# Side-chain swaps in a nanobody against an Arsenophonus ProQ/FINO family protein

The starting design is a nanobody that lays its third binding loop, CDR3, across a largely hydrophobic, helical face of a ProQ/FINO family protein from Arsenophonus, with CDR1 at the edge. All structures and binding effects here come from computation rather than measurement.

Target: LESPKPLKVGIGKDIRKMIAEKGLDIPNSQISTGLMAYTQTEAYQKSLVEFSSRFNLDGLVDGEVTDKQRERAKKKLDELQASK

Starting design: DVQLVESGGGSVQAGGSLRLSCAASGKTISDFTMGWFRQAPGKEREGVAAGYSGSGSTYYADSVKGRFTVSLDNAENTVYLQMNSLKPEDTALYYCAALPFPLLLGDAEPLYAYWGQGTQVTVSS

Predicted complex (target, then binder):
Amino acid sequence: LESPKPLKVGIGKDIRKMIAEKGLDIPNSQISTGLMAYTQTEAYQKSLVEFSSRFNLDGLVDGEVTDKQRERAKKKLDELQASK
Amino acid sequence: DVQLVESGGGSVQAGGSLRLSCAASGKTISDFTMGWFRQAPGKEREGVAAGYSGSGSTYYADSVKGRFTVSLDNAENTVYLQMNSLKPEDTALYYCAALPFPLLLGDAEPLYAYWGQGTQVTVSS
């Protein structure tokens, strides 16, 4: 899979709602842990630098990456790359 | 509440083909994004392909585009990975996994909630 795109702020709530609507028994903590792991990857941090928009579960634009958020992602990327 | 069982792995010579199957039970695959992942010895697990039957959308890693095809059969509740033109570097333990929402973004591996036990694919030169 090629690369991620920035996720809508608050997408965890949308994910939990969809899971409840589908009658699935997935703990909220598993969703939170999975989102934390996913959003801290180098690939995801690169997407925050590269894109101005955020995307919801339907793949539609829903929010934006602010300049402050982009600068934070740039610092994170520098740290990840410096450690090898 | 979802069980995934892979099958179809085996040994094949370079240039050959294999078709992996992933039988799902407990819930219908139409509610999930179904992904295939692989892990070669000494390497990190990587995403290979994914599909969501609701939209028909698919994703492929660059290393397998044009050679691998993911397909979903809602009637059999099974997802397939057709692997053609196999190379020694495709040797790996292949896993089926399920993501409980329609998200085909890039490297979404950490969000996959359900995993099979894996099926070995070995490609000899």

Numbering is sequential along each chain, not by an antibody scheme. Binder residues 100 to 102 cover target Ile15, Met18, Ile19, Ile26 and Leu57, while binder Ala108, Pro110 and Leu111 rest on the target helix from Gly34 to Tyr38. In CDR1, Asp31 forms a salt bridge with target Lys22.

Each design is compared with the template, the best so far. Swapped residues always belong to the binder, and the residues they touch to the target.

## 1. Positions 100, 102, 105 and 110

The swaps are p.Pro100Lys, p.Pro102Phe, p.Leu105Ser and p.Pro110Asp. The old residues touch, respectively, target Ile19 and Ile26; Met18; Lys5; and Ala37 and Tyr38. Predicted affinity decreases sharply, and no reliable pose emerges. Removing three prolines may loosen the loop, while the new charges probably suit their nonpolar surroundings poorly.

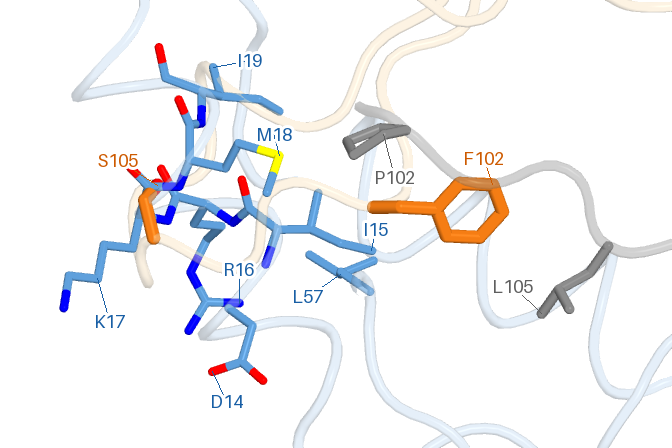
Swaps p.Pro102Phe and p.Leu105Ser overlaid on the template's pose near target Ile15, Met18 and Leu57, with old side chains gray, new ones orange and target residues blue. In every panel, a dashed line is a polar contact in that particular model; some don't hold up in repeat predictions, and the text doesn't count them.

## 2. Positions 31, 59, 108 and 110

This design combines p.Asp31Glu, p.Tyr59Ile, p.Ala108Leu and p.Pro110Ile. Asp31 pairs with target Lys22, Tyr59 grazes Leu1, and the other two meet Tyr38. It is a far poorer predicted binder, with uncertain placement. Larger branched side chains may crowd the target helix.

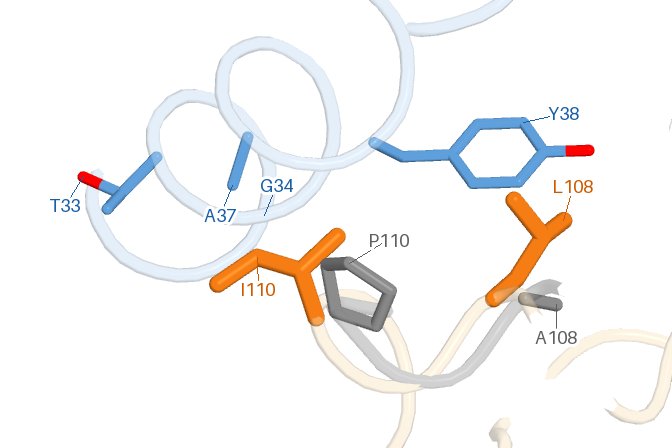
Swaps p.Pro110Ile and p.Ala108Leu overlaid on the template's pose beside target Gly34, Ala37 and Tyr38.

## 3. Positions 102 and 114

Here p.Pro102Phe and p.Tyr114His replace residues lying against target Met18 and Ile26. The design is predicted to bind much worse and cannot be confidently placed. Phe102 also appears in design 1, which casts suspicion on it without clearing His114.

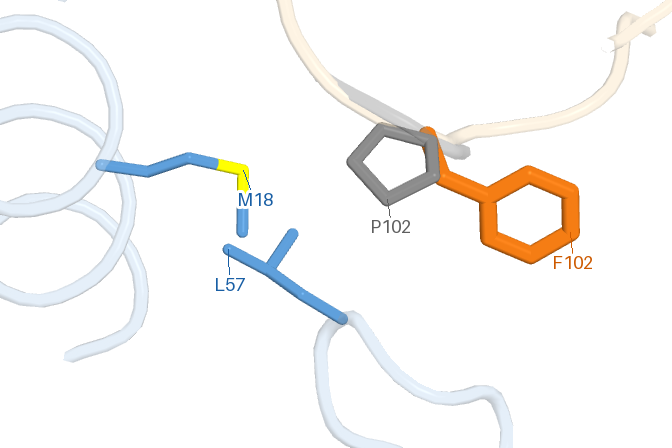
Swap p.Pro102Phe overlaid on the template's pose near target Met18 and Leu57.

## 4. Positions 105 and 113

The swaps p.Leu105Tyr and p.Ala113Phe alter a leucine touching target Lys5 and an alanine that scarcely reaches Ile26 and Gln30. This design comes out ahead in the prediction and becomes the template. Tyr105 lies along target Glu2, Ser3 and Pro4, and Phe113 covers Ile26, Gln30 and Ile31. The rings plausibly bury enough surface to outweigh the lost contacts of Pro100 with Ile26 and Pro102 with Met18.

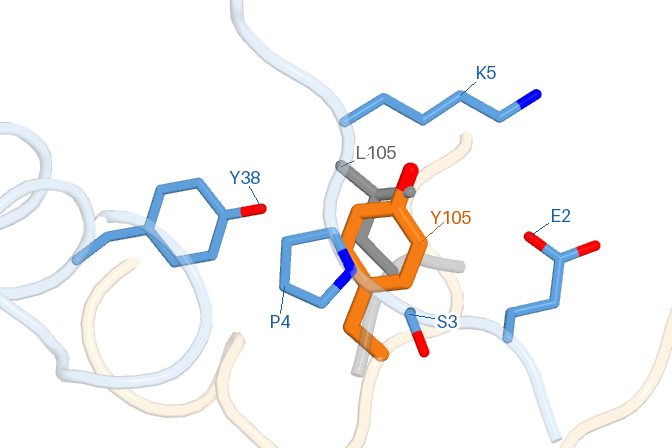
Swap p.Leu105Tyr beside target Glu2 to Lys5 and Tyr38, with the old binder overlaid on the new pose.

## 5. Positions 104 and 110

With p.Leu104Ser and p.Pro110Val, the affected residues are a leucine brushing target Glu2 and a proline against Gly34, Ala37 and Tyr38. Predicted affinity decreases. Both replacements keep those partners, but Tyr105 loses target Ser3 and Asp107 loses Ala43, perhaps through a subtle change in loop shape.

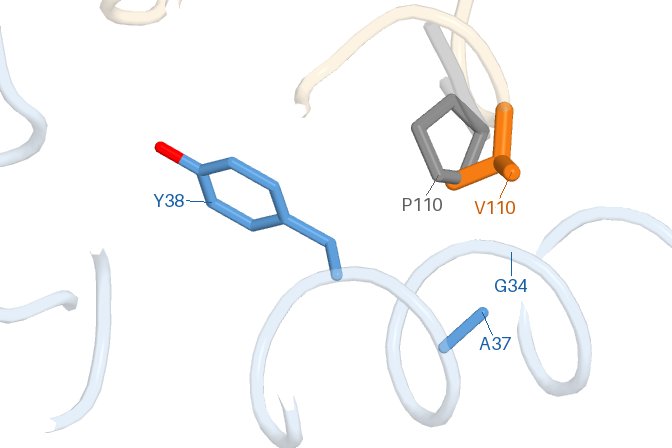
Swap p.Pro110Val against target Gly34, Ala37 and Tyr38.

## 6. Positions 101 and 107

Swap p.Phe101Tyr adds a hydroxyl to a ring contacting target Ile15, Met18 and Leu57, and p.Asp107Glu lengthens an acid beside Ala43. The result is a poorer predicted binder. Tyr101 keeps its partners and Glu107 adds target Pro4, but Pro100 loses Ile19. The hydroxyl may be costly to bury in this greasy patch.

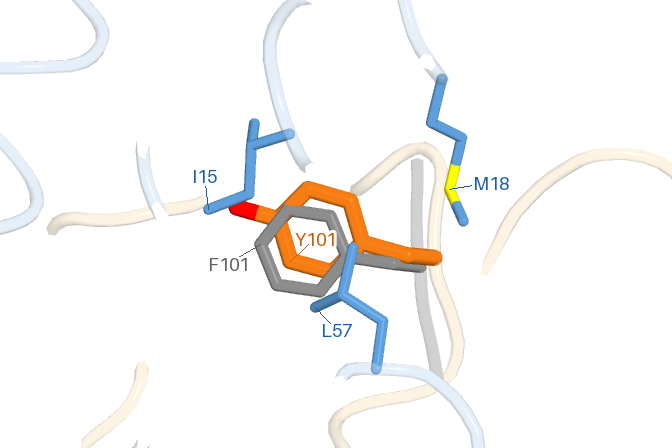
Swap p.Phe101Tyr among target Ile15, Met18 and Leu57.

## 7. Positions 31, 59, 100 and 111

This design carries p.Asp31Thr, p.Tyr59Ile, p.Pro100Ala and p.Leu111Lys. The originals meet target Lys22; Leu1; Ile19 and Leu24; and Gly34, Leu35 and Tyr38. It falls far behind in the prediction, without a dependable pose. Placing lysine on a hydrophobic helix face is one likely cost.

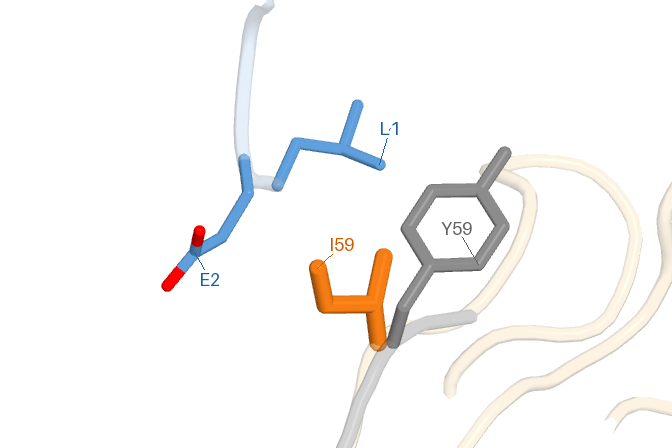
Swap p.Tyr59Ile overlaid on the template's pose near target Leu1 and Glu2.

## 8. Positions 107 and 110

The pair p.Asp107Phe and p.Pro110Ala changes the residues touching target Ala43 and the Gly34, Ala37 and Tyr38 patch. Predicted affinity is essentially unchanged, so the template stays. Ala110 retains only Gly34, while Phe107 reaches target Leu1 and binder Asp62 hydrogen-bonds to that residue's backbone. Gains and losses may cancel.

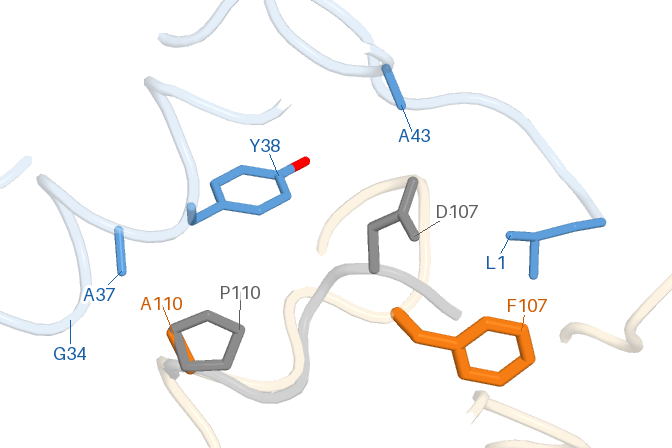
Swaps p.Pro110Ala and p.Asp107Phe with target Leu1, Gly34, Ala37, Tyr38 and Ala43.

## 9. Positions 102, 104, 105 and 111

The swaps are p.Pro102Gln, p.Leu104Phe, p.Tyr105Asn and p.Leu111Asn. Pro102 and Leu104 only skim target Leu57 and Glu2, whereas Tyr105 covers Glu2 to Pro4 and Leu111 meets Gly34, Leu35 and Tyr38. The set is predicted to diminish binding greatly, leaving the pose unresolved. Small polar asparagines probably cannot replace the ring and the leucine.

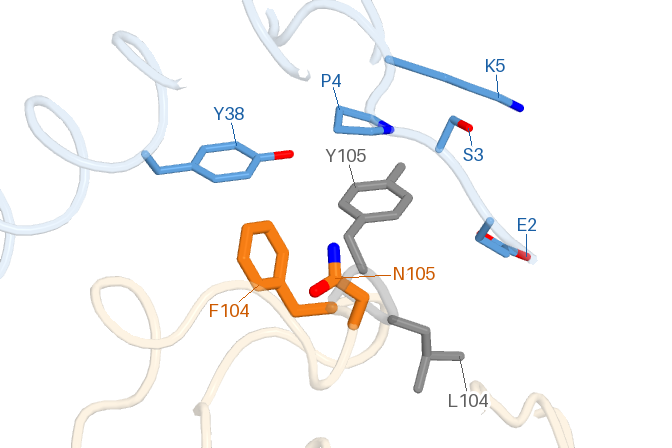
Swaps p.Tyr105Asn and p.Leu104Phe overlaid on the template's pose near target Glu2 to Lys5 and Tyr38.

## 10. Positions 101, 107, 108 and 110

This design introduces p.Phe101Leu, p.Asp107His, p.Ala108Pro and p.Pro110Gln. The old residues touch target Ile15, Met18 and Leu57; Ala43; Tyr38, faintly; and Gly34, Ala37 and Tyr38. Predicted affinity increases greatly, and this becomes the template.

Leu101 holds target Ile15 and Met18, Pro102 regains Met18, and Pro108 settles against Tyr38. Gln110 keeps the proline's partners, while His107 hardly reaches Leu1. Binder Asp31 trades its salt bridge to Lys22 for a backbone hydrogen bond. A slimmer residue 101 and a relocated proline may seat the loop better, but no swap can be credited alone.

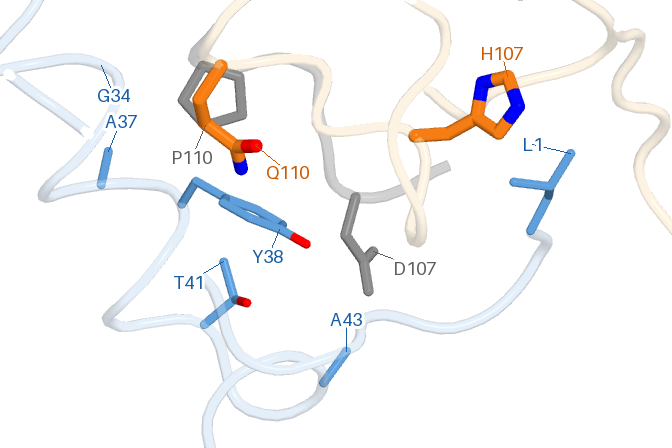
Swaps p.Pro110Gln and p.Asp107His with target Leu1, Gly34, Ala37, Tyr38 and Ala43.

## 11. Positions 59, 101, 111 and 113

Here p.Tyr59Asn, p.Leu101Phe, p.Leu111Thr and p.Phe113Gln replace residues contacting target Glu2; Ile15 and Met18; Gly34 and Leu35; and Ile26, Gln30 and Ile31. The design is predicted to bind far worse. In a different pose, Asn59 hydrogen-bonds to the backbone of target Glu2, and Phe101 moves to Ile31, Gly34 and Leu35. Thr111 makes only glancing contact and Gln113 has no stable partner, suggesting that their hydrophobic predecessors anchor the loop.

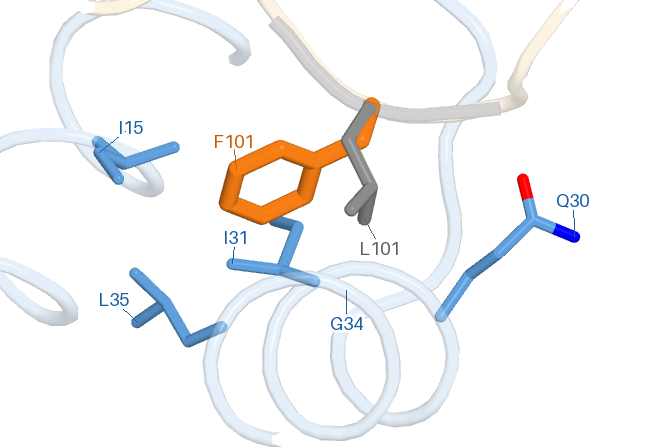
Swap p.Leu101Phe near target Ile31, Gly34 and Leu35, with the old binder overlaid on the new pose.

## 12. Positions 101, 103, 104 and 111

The swaps p.Leu101Val, p.Leu103Gly, p.Leu104Asp and p.Leu111Met remove leucines from target Ile15 and Met18; Leu1; Leu57; and Gly34 and Leu35. This is a much poorer predicted binder, with no trustworthy placement. Glycine and aspartate in particular probably sacrifice nonpolar contact.

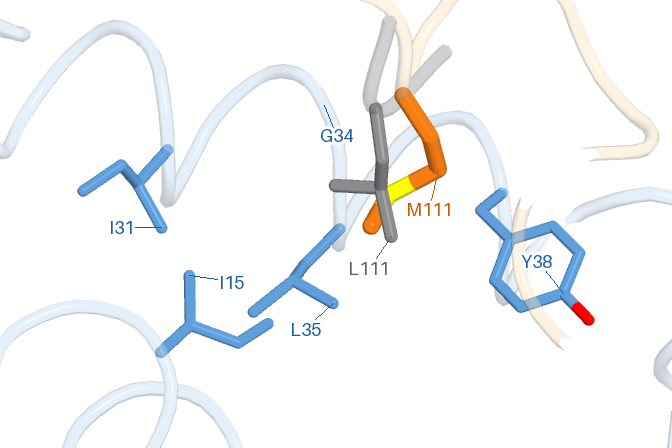
Swap p.Leu111Met near target Ile31, Gly34, Leu35 and Tyr38.

## 13. Positions 59 and 101

Swap p.Tyr59Leu changes a neighbor of target Glu2, and p.Leu101Asp one of Ile15 and Met18. Predicted affinity decreases steeply. Leu59 still meets Glu2, but Asp101 just grazes Met18, and Pro100 loses target Ile19. A carboxylate against hydrophobic side chains is the likelier cause.

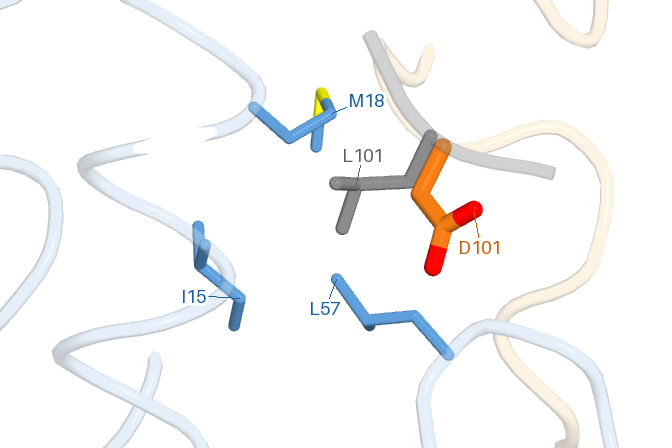
Swap p.Leu101Asp beside target Ile15, Met18 and Leu57.

## 14. Positions 106, 108, 110 and 113

This design combines p.Gly106Arg, p.Pro108Ala, p.Gln110Ala and p.Phe113Leu. Gly106 forms backbone hydrogen bonds with target Leu1 and Ser3, Pro108 and Gln110 lie on the Tyr38 helix, and Phe113 covers Ile26, Gln30 and Ile31. It comes out far behind in the prediction, and its pose is uncertain. Arginine may obstruct the backbone pairing while the other swaps shed surface.

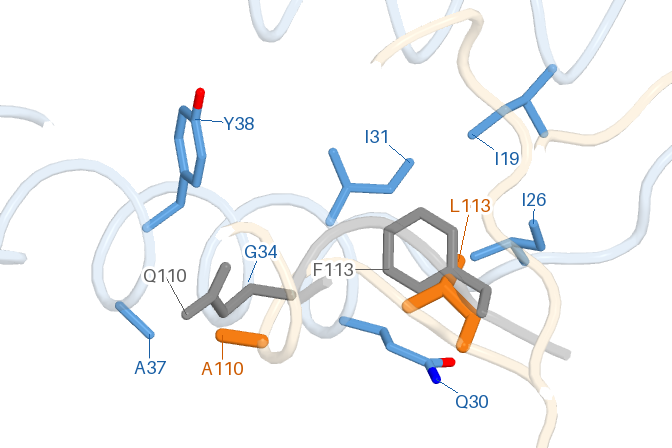
Swaps p.Phe113Leu and p.Gln110Ala near target Ile26, Gln30, Ile31, Ala37 and Tyr38.

## 15. Positions 101, 105, 108 and 113

The swaps are p.Leu101Phe, p.Tyr105Leu, p.Pro108Ala and p.Phe113Leu. Tyr105 touches target Leu1, Pro4 and Lys5 and makes a backbone hydrogen bond with Tyr38; the others meet Ile15 and Met18; Tyr38; and Ile26, Gln30 and Ile31. Together they are predicted to diminish binding severely.

The pose shifts, carrying Leu105 to target Leu7, Ile15 and Leu57, and Phe101 to Ile15, Ile19 and Ile31. Leu113 keeps only Ile26, and CDR1 loses contacts with Lys22 and Leu24. The new hydrophobic contacts apparently cannot compensate.

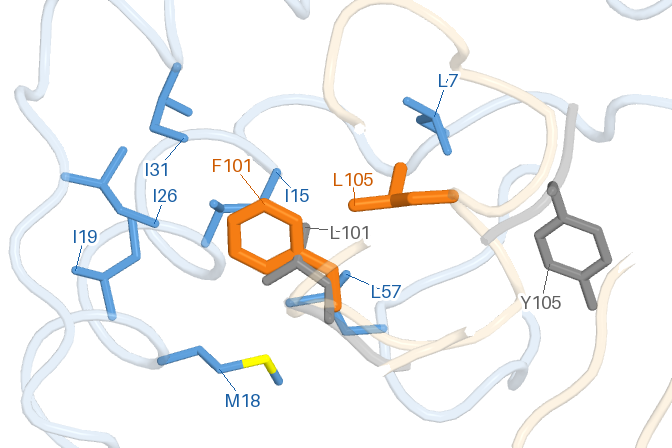
Swaps p.Tyr105Leu and p.Leu101Phe near target Leu7, Ile15, Ile19 and Leu57, with the old binder overlaid on the new pose.

## 16. Positions 100, 105, 106 and 114

With p.Pro100Gln, p.Tyr105Arg, p.Gly106Ser and p.Tyr114Phe, the swaps affect a proline on target Ile19 and Leu24, two residues holding the target's N-terminus, and a tyrosine on Ile26. The design is predicted to bind much worse, and no convincing complex forms. Disturbing the N-terminal pairing could contribute, as in design 14.

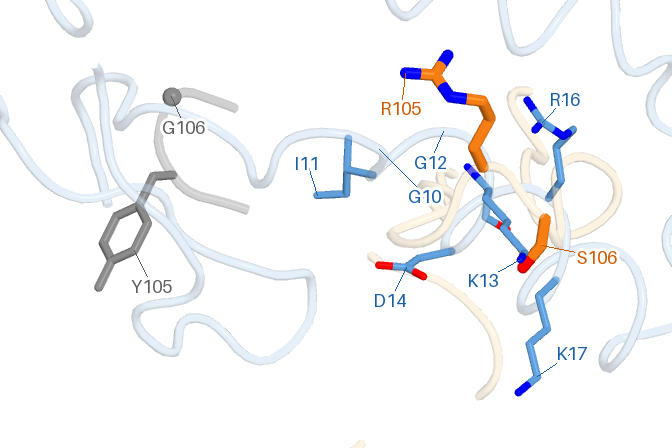
Swaps p.Tyr105Arg and p.Gly106Ser overlaid on the template's pose near target Gly10 to Asp14, Arg16 and Lys17.

## 17. Positions 59, 101, 111 and 114

Swaps p.Tyr59Phe, p.Leu101Phe, p.Leu111Phe and p.Tyr114Asp replace residues touching target Glu2; Ile15 and Met18; Gly34 and Leu35; and Ile26. Predicted affinity decreases markedly, with no clear pose. The new rings may overfill the leucine sites, and aspartate is a poor partner for isoleucine.

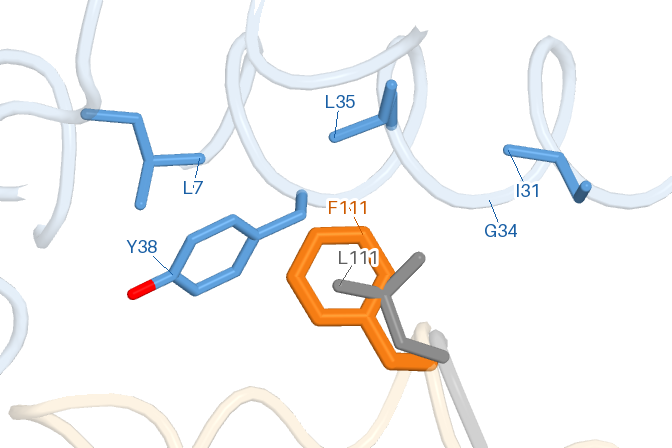
Swap p.Leu111Phe near target Ile31, Gly34, Leu35 and Tyr38.

## What the predictions favor

Design 10 is the best overall, a far better predicted binder than the start, with a confidently modelled interface. It carries p.Leu105Tyr and p.Ala113Phe from design 4, plus p.Phe101Leu, p.Asp107His, p.Ala108Pro and p.Pro110Gln.

Final design: DVQLVESGGGSVQAGGSLRLSCAASGKTISDFTMGWFRQAPGKEREGVAAGYSGSGSTYYADSVKGRFTVSLDNAENTVYLQMNSLKPEDTALYYCAALPLPLLYGHPEQLYFYWGQGTQVTVSS

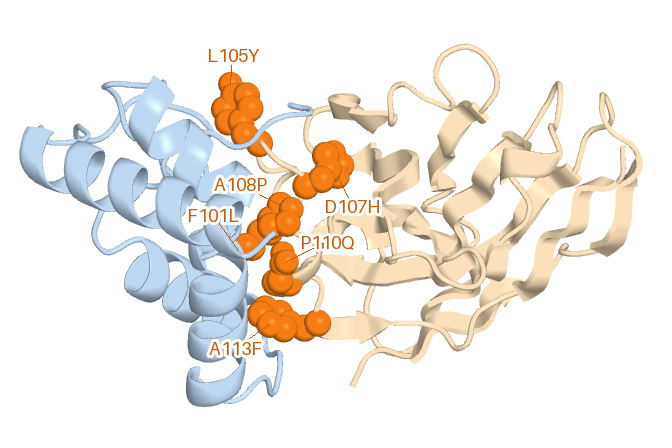
The final complex, with the target pale blue, the binder pale orange and side chains differing from the start as orange spheres.

Because swaps always come in groups, preferences at single positions remain inferences. The predictions favor compact nonpolar binder residues, Pro100, Leu101 and Pro102, over target Ile15, Met18, Ile19 and Leu24. On the target's Gly34 to Tyr38 helix they favor Leu111 and Pro108, with room for polar Gln110. Aromatic rings suit binder positions 113 and 114 at target Ile26, and position 105 at the N-terminus, where Gly106 pairs backbone to backbone.

At the rim, CDR1 rests on target Lys22 and Leu24, and binder Lys65 forms a salt bridge with target Glu2, although the salt bridge to Lys22 appears dispensable. The predictions argue against charged or polar side chains at binder positions 100, 101 and 111, extra bulk at 102 and 106, and giving up the rings at 105 and 113.